# Nanobody mutations at the interface with Vibrio glucosamine-6-phosphate deaminase

The target is glucosamine-6-phosphate deaminase from Vibrio: MTDTTNLSNEQLSLLGKALLSVQRLENSLYQSIRALCKQNSSSDTQAIENLTSEQFLKGTITELKPVIQQLYDVFGETLALSSAELNEFLYKRNLVSLSFWQVTTTSVKGNEKLANPTQFLQELIDQCDLWLTKVDHK

The starting nanobody, numbered sequentially along its chain: EVQLVESGGGLVQPGGSLTLSCAASGFTISTNLLAWYRQAPGKKRELVAGITSSGMTDYMDSVKGRFTISRDNAKNSVYLQMNSLRAEDTAVYYCAAIDQDPNRETYWGQGTLVTVSS

This is the structural model for those sequences.
Amino acid sequence: MTDTTNLSNEQLSLLGKALLSVQRLENSLYQSIRALCKQNSSSDTQAIENLTSEQFLKGTITELKPVIQQLYDVFGETLALSSAELNEFLYKRNLVSLSFWQVTTTSVKGNEKLANPTQFLQELIDQCDLWLTKVDHK
Amino acid sequence: EVQLVESGGGLVQPGGSLTLSCAASGFTISTNLLAWYRQAPGKKRELVAGITSSGMTDYMDSVKGRFTISRDNAKNSVYLQMNSLRAEDTAVYYCAAIDQDPNRETYWGQGTLVTVSS
């Protein structure tokens, strides 16, 4: 176990909390977009409305750039998060969900490494909580 | 009993300032995200400002630079400093305490009225 990661028990607990925080925000974003589609049913919303929760915002940052552009072309300022906020979220989500072992294990090849995984995870949890209050219309 | 009690609302001229306070009782706020919301007559309630347990803040665009949220865990309180007030800031302001645990409820205050009028 410890030979495959450099993470402490505290860091592993934070990773679990961060993953759940990410999933909560993803679900809230998905539900928010579906609500906007229902309010503004049109040919412009059809491709977005057809996305399932499993398809929504999944993929690499490169793959997601056109998806993000399409969301802002259709909904613009009615979206709760700005394009910059959504890009930041997706970048950090991918680090946690797809690459966390590679970016925290010094013996694993890769250009990008997290200098302080604990701080990264704590800040991501806090950021997700703040973003969630913006996405929730309550 | 859990309560959040807002105070500091009132009538103020445009360009003036107010400080809203919210005191929590029946629980400690140290692990909560704290927020101020507002609701004008006939409009939806909207998030004004939030502050996390670690002190990270965010604001709605129209109040950035004019409003400041802060927390004092020792006094079990959250504050909203409102400067350069405008007529569109007129609303009932609500304090909220949001637990990061997904199974916990959001607690709400009863609200305090802020009127910005010449």
């Amino acid at each position: 176990m410890t030979d495959t990661t450099n993470l402490s028990n505290e860091q592993l607990s934070l990773l679990g909390k961060a993953l759940l925080s990410v999933q909560r925000l993803e679900n809230s974003l998905y539900q928010s977009i579906r609500a906007l589609c229902k309010q503004n049913s049109s040919s412009d919303t059809q491709a977005i409305e057809n996305l399932t929760s499993e398809q929504f915002l999944k993929g690499t940052i490169t793959e997601l750039k056109p998806v993000i552009q399409q969301l802002y072309d259709v909904f613009g300022e009615t979206l709760a998060l700005s394009s910059a906020e959504l890009n930041e979220f997706l970048y950090k989500r991918n680090l946690v969900s797809l690459s966390f072992w590679q970016v925290t294990t010094t013996s694993v090849k890769g250009n990008e490494k997290l200098a302080n995984p604990t701080q990264f995870l704590q800040e991501l949890i806090d950021q997700c909580d703040l973003w969630l209050t913006k996405v929730d219309h309550k | 009993e859990v309560q959040l009690v807002e105070s500091g609302g009132g009538l103020v001229q445009p360009g003036g300032s107010l400080t809203l306070s919210c005191a929590a009782s029946g629980f400690t706020i140290s692990t909560n995200l704290l927020a101020w919301y507002r609701q004008a007559p006939g409009k939806k309630r909207e998030l004004v400002a939030g502050i996390t347990s670690s002190g990270m803040t965010d604001y709605m665009d129209s109040v950035k630079g004019r409003f400041t949220i802060s927390r004092d865990n020792a006094k079990n309180s959250v504050y909203l400093q409102m400067n350069s007030l405008r007529a569109e800031d007129t609303a009932v302001y609500y304090c909220a305490a949001i637990d990061q645990d997904p199974n916990r409820e959001t607690y709400w205050g009863q609200g305090t009225l802020v009127t910005v009028s010449s």

All structures here, and the effect of every mutation, are computed predictions rather than measurements.

## Thr52→His

Following Thr52→His, the complex shows impaired binding in the prediction. Thr52, in the binder's CDR2, rests against target Asp126 and Leu130. With histidine there, the nanobody cannot be placed reliably, so we have no new contacts to read. The ring may simply need more room than threonine. The starting sequence remains the working design.

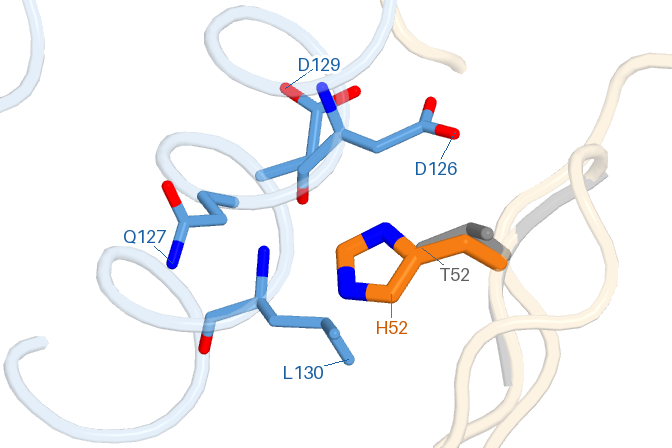
Thr52→His overlaid on the earlier pose, with the old side chain gray, the new one orange, and target residues, including Asp126 and Leu130, blue. In every panel, a dashed line is a polar contact in that particular model; the discussion ignores those that don't recur across predictions.

## Thr52→Lys + Asp58→Tyr

What this double mutant does to predicted binding is reduce it. Besides replacing Thr52, it removes CDR2's Asp58, which touches target Leu130 and forms a salt bridge with Lys134, though it also lies near the like-charged target Glu85. Again no dependable pose emerges, and we cannot divide the loss between the mutations. Neither is kept.

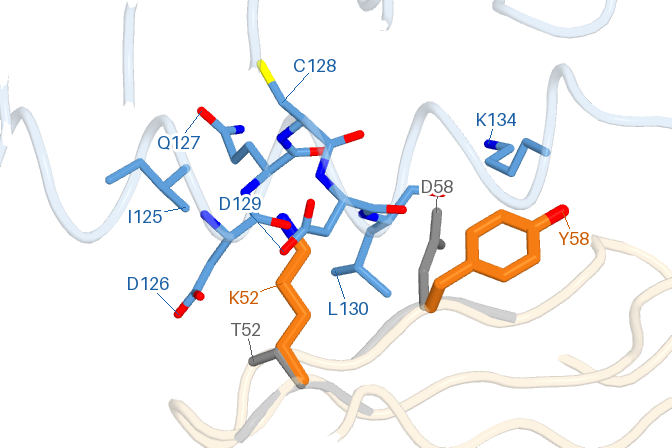
Thr52→Lys + Asp58→Tyr overlaid on the earlier pose, near target Asp126, Leu130 and Lys134.

## Ser54→Arg

Modelled with the target, the Ser54→Arg mutant appears to be a far stronger binder. Serine at this CDR2 position offers a hydrogen bond to target Asp126. Arginine makes a salt bridge to that carboxylate and is long enough to lie against both Asp126 and target Gln122.

Hydrogen bonds also appear from binder Thr52 to target Asp126, and from the backbone of binder Pro102 to target Arg24. Charge pairing and added packing probably seat the whole nanobody better. This becomes the working design.

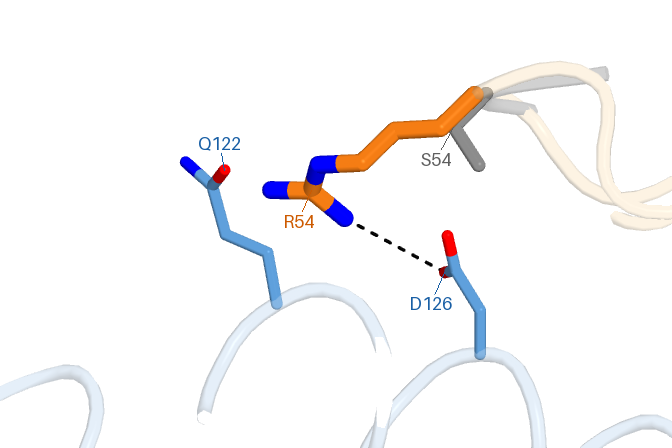
Ser54→Arg beside target Gln122 and Asp126.

## Thr52→Arg

In the Thr52→Arg mutant, the binder's predicted hold on the target is far weaker. Another arginine near target Asp126 sounds reasonable, but threonine already hydrogen-bonds to that residue while fitting against Leu130 on the same helix. The mutant has no trustworthy pose. As with histidine and lysine, size is the likely problem, and Thr52 stays.

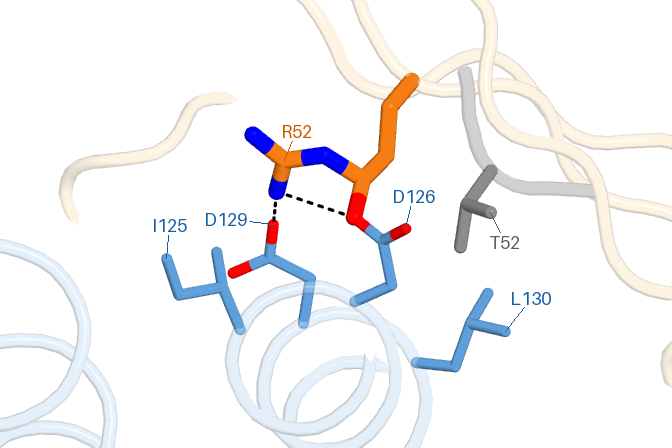
Thr52→Arg among target Ile125, Asp126, Asp129 and Leu130.

## Leu33→His

The short version for Leu33→His is that we expect worse binding. This CDR1 leucine spans target Asp129, Leu130 and Thr133. Histidine gains a hydrogen bond to Asp129 but lets go of the others, and the pose shifts. The binder's framework Leu47 comes off target Thr133, and its CDR3 Gln100 loses both packing and hydrogen bonding with target Asp129. A local polar contact apparently cannot replace leucine's broad nonpolar fit, so we keep Leu33.

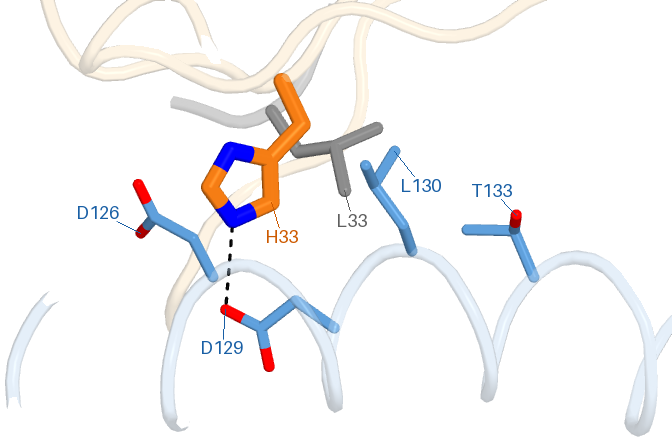
Leu33→His with target Asp126, Asp129, Leu130 and Thr133.

## Leu33→Pro + Arg54→Asn

With these two mutations, computed binding is severely impaired. Proline lacks leucine's reach and constrains the CDR1 backbone, while asparagine cannot reproduce arginine's salt bridge to target Asp126. Either could be costly, but the mutant's placement is too uncertain to inspect. The working design is unchanged.

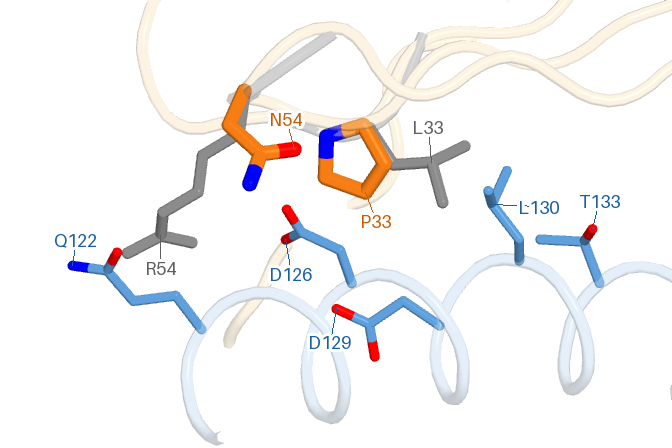
Leu33→Pro + Arg54→Asn overlaid on the earlier pose, with target Gln122, Asp126, Asp129, Leu130 and Thr133.

## Ile98→Phe

Relative to the working design, Ile98→Phe does essentially nothing to predicted binding. Ile98, in CDR3, only grazes target Thr133. The larger phenylalanine settles against Thr133 and reaches target His137, while binder Gln100 stops packing against target Asp129. The gain and loss may cancel, and Ile98 is retained.

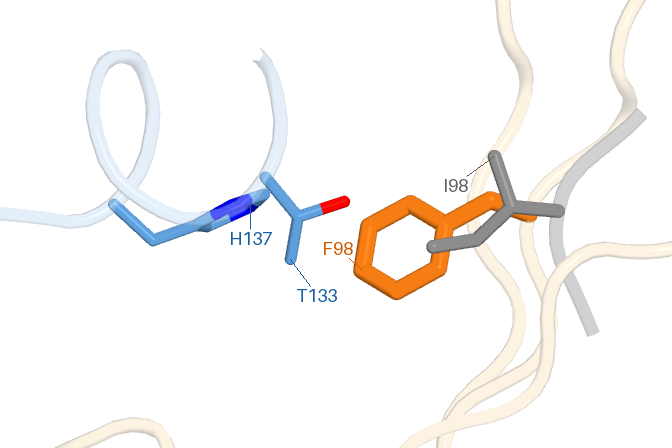
Ile98→Phe next to target Thr133 and His137.

## Arg54→Lys + Asp58→Ser

This mutant, modelled in the complex, looks like a much weaker binder. Lysine keeps the positive charge and still touches target Asp126, but loses the salt bridge and the contact with target Gln122. Serine stays against target Leu130 without pairing with Lys134. Binder Leu33 also leaves target Thr133, and binder Pro102 loses its hydrogen bond to target Arg24. Losing salt bridges at both mutated sites is a plausible cause, though their shares are unknown. Both mutations are dropped.

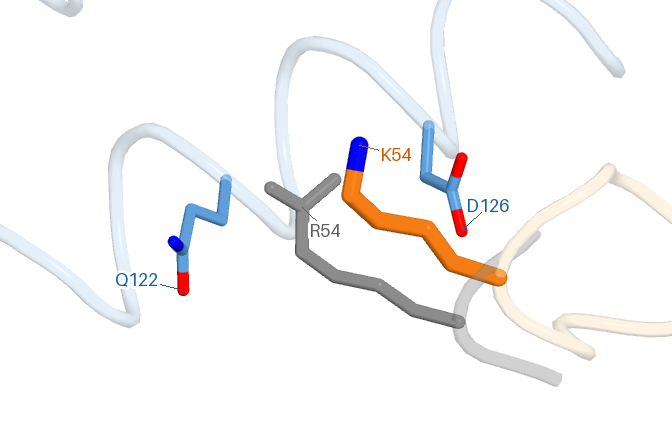
The Arg54→Lys mutation beside target Gln122 and Asp126.

## Arg54→Leu + Thr57→Ala

Here the nanobody's grip is predicted to be far weaker. Leucine lies against target Gln122, Glu123 and Asp126, and its backbone hydrogen-bonds to Asp126, but it has no charge to offer this acidic patch. CDR2's Thr57 only brushes target Leu130, and alanine makes no consistent contact. The missing salt bridge is the obvious suspect, although this pair alone cannot establish that. Neither mutation goes forward.

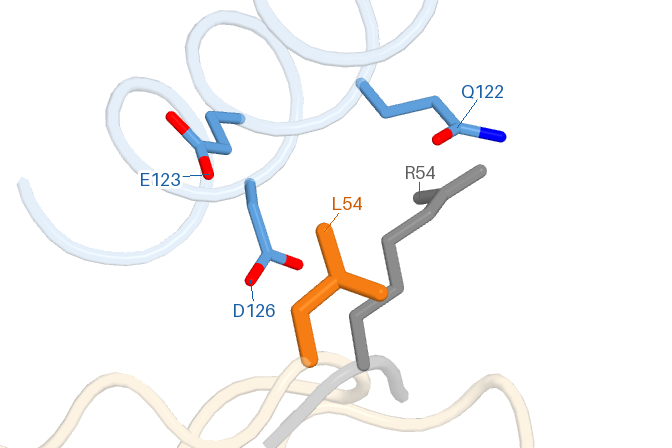
The double mutant's Arg54→Leu, with target Gln122, Glu123 and Asp126.

## Arg54→Leu

In brief, Arg54→Leu alone is expected to bind worse. Leucine makes the same contacts as in the double mutant. Binder Ser53 gains a hydrogen bond to target Asp126, but binder Met56 and Gln100 lose their packing against target Leu130 and Asp129, respectively. Neutral contacts seem an inadequate substitute for the salt bridge, so Arg54 stays.

The loss is smaller than with Thr57→Ala included, suggesting that the threonine contributes something its slight target contact does not explain.

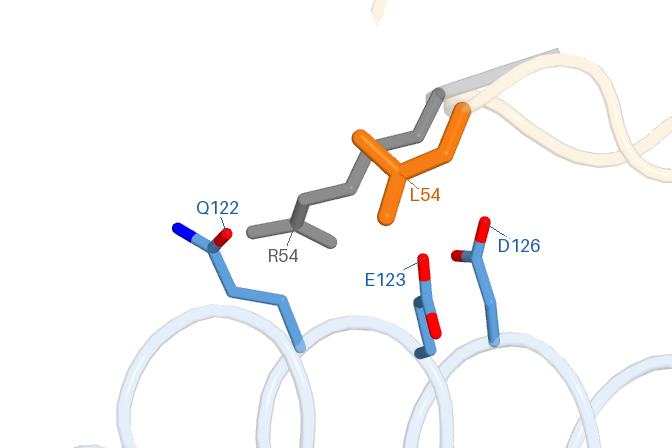
Arg54→Leu alone, with target Gln122, Glu123 and Asp126.

## Asp58→Tyr

After Asp58→Tyr, the modelled complex shows poorer binding. Tyrosine removes the negative charge near target Glu85 and lies against target Leu130 and Lys134, giving up the salt bridge to the latter. Binder Arg54 adds a hydrogen bond to target Gln122. Perhaps this bulky ring fits too poorly to repay the lost charge pair, but the contacts do not settle it. The mutation is set aside.

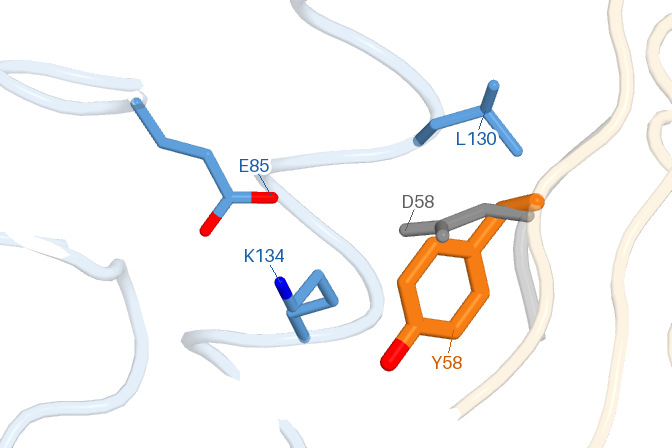
Asp58→Tyr with target Glu85, Leu130 and Lys134.

## Pro102→Gly

What Pro102→Gly does to computed binding is improve it. Either residue at this CDR3 position makes a backbone hydrogen bond to target Arg24, so the differences lie elsewhere. Binder Arg104 now hydrogen-bonds to the target's Asp129 backbone and to Thr133, and binder Trp108 meets target His137, although binder Leu33 slips off Thr133. Removing proline's ring plausibly frees the loop to settle against the target. Gly102 joins the working design.

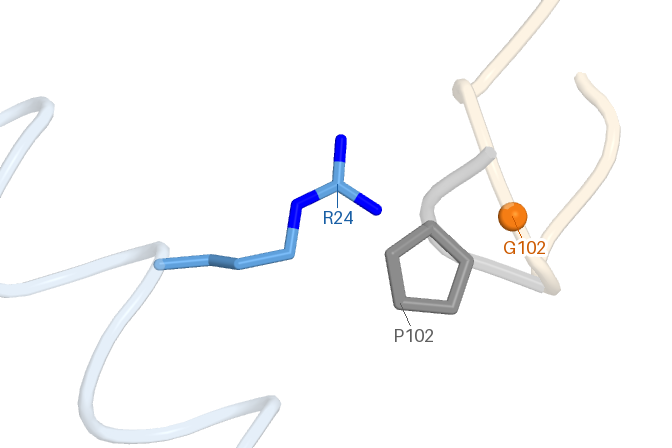
Pro102→Gly beside target Arg24.

## Asp58→Ile + Gln100→Thr

Modelled against the target, this double mutant seems a stronger binder. Isoleucine trades the salt bridge for packing against target Lys134, keeps the Leu130 contact and removes the like charge near target Glu85. Threonine stays against target Asp129 without glutamine's hydrogen bond. Binder Leu33 regains target Thr133, while binder Arg104 loses its bond to that residue and binder Trp108 leaves target His137.

Isoleucine contacts the same residues as tyrosine did, and its compact shape may fit them better, but neither mutation is tested alone. Both enter the working design.

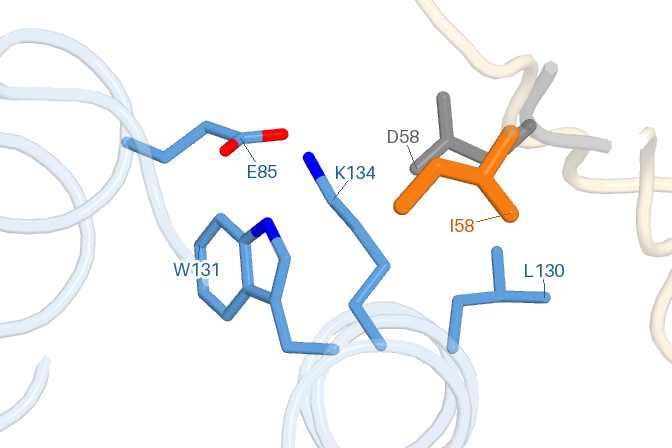
The Asp58→Ile mutation among target Glu85, Leu130, Trp131 and Lys134.

## Gly102→Glu

In the Gly102→Glu mutant, the predicted hold on the target is about the same. By now Gly102 only skims target Arg24. Glutamate could in principle pair with that arginine, but it finds no steady partner on the target, which probably explains the lack of effect. Glycine stays.

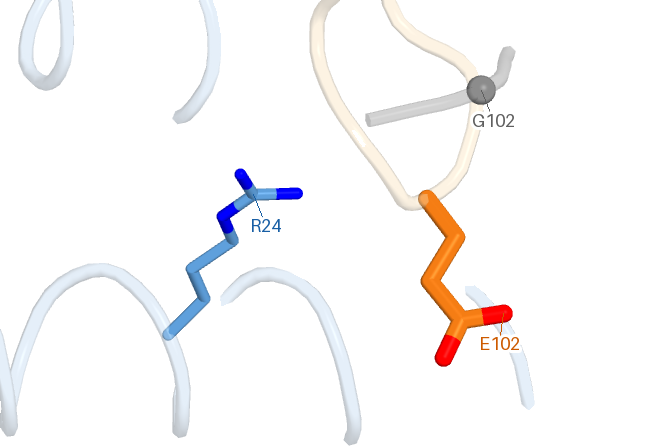
Gly102→Glu with target Arg24.

## Thr100→Pro

The short version for Thr100→Pro is no real change in expected binding. Threonine's packing against target Asp129 gives way to a backbone hydrogen bond with target Arg24, and binder Asp101 gains a salt bridge to target Lys17. It looks like an even exchange, and Thr100 is retained.

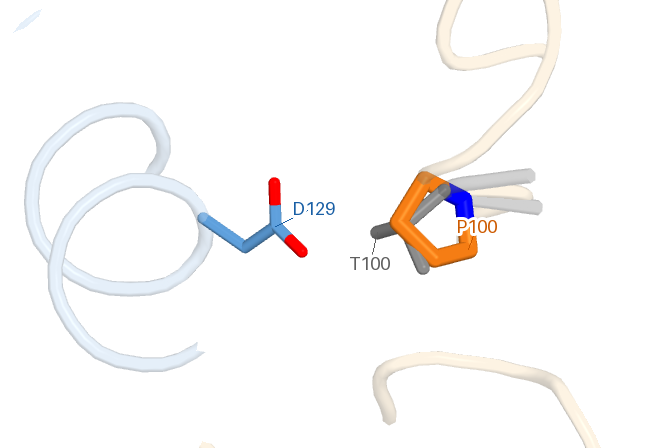
Thr100→Pro with target Asp129.

## Ser54→Arg + Asp58→Ile + Gln100→Thr + Pro102→Gly

The best design overall carries these four mutations. Its interface is modelled with confidence, and it is predicted to bind far better than the start.

Its sequence is: EVQLVESGGGLVQPGGSLTLSCAASGFTISTNLLAWYRQAPGKKRELVAGITSRGMTIYMDSVKGRFTISRDNAKNSVYLQMNSLRAEDTAVYYCAAIDTDGNRETYWGQGTLVTVSS

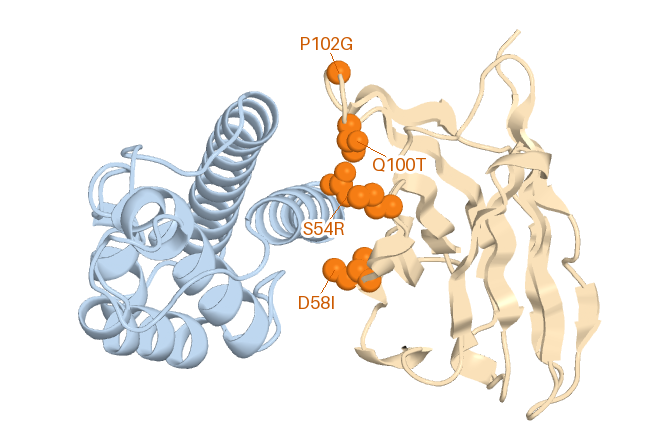
The whole final complex, with the target pale blue, the binder pale orange and the side chains that differ from the start as orange spheres.

The predictions favor a binder that covers the target's helical stretch from Gln122 to Lys134. The clearest preference is for arginine at binder position 54, pairing with target Asp126, supported by a small, hydrogen-bonding threonine at 52. Nonpolar binder residues Leu33, Met56 and Ile58 surround target Leu130, while framework Leu47 covers target Thr133 and Lys134. In CDR3, Thr100 rests on target Asp129 and Arg104 forms a salt bridge with it. Ile58 and Thr100 are favored as a pair, with their separate contributions unknown.

The predictions argue against larger side chains at binder position 52, giving up Arg54, histidine at 33, tyrosine at 58 and proline at 102. CDR3 is otherwise more forgiving, accepting Phe98, Pro100 or Glu102 with little change in computed binding.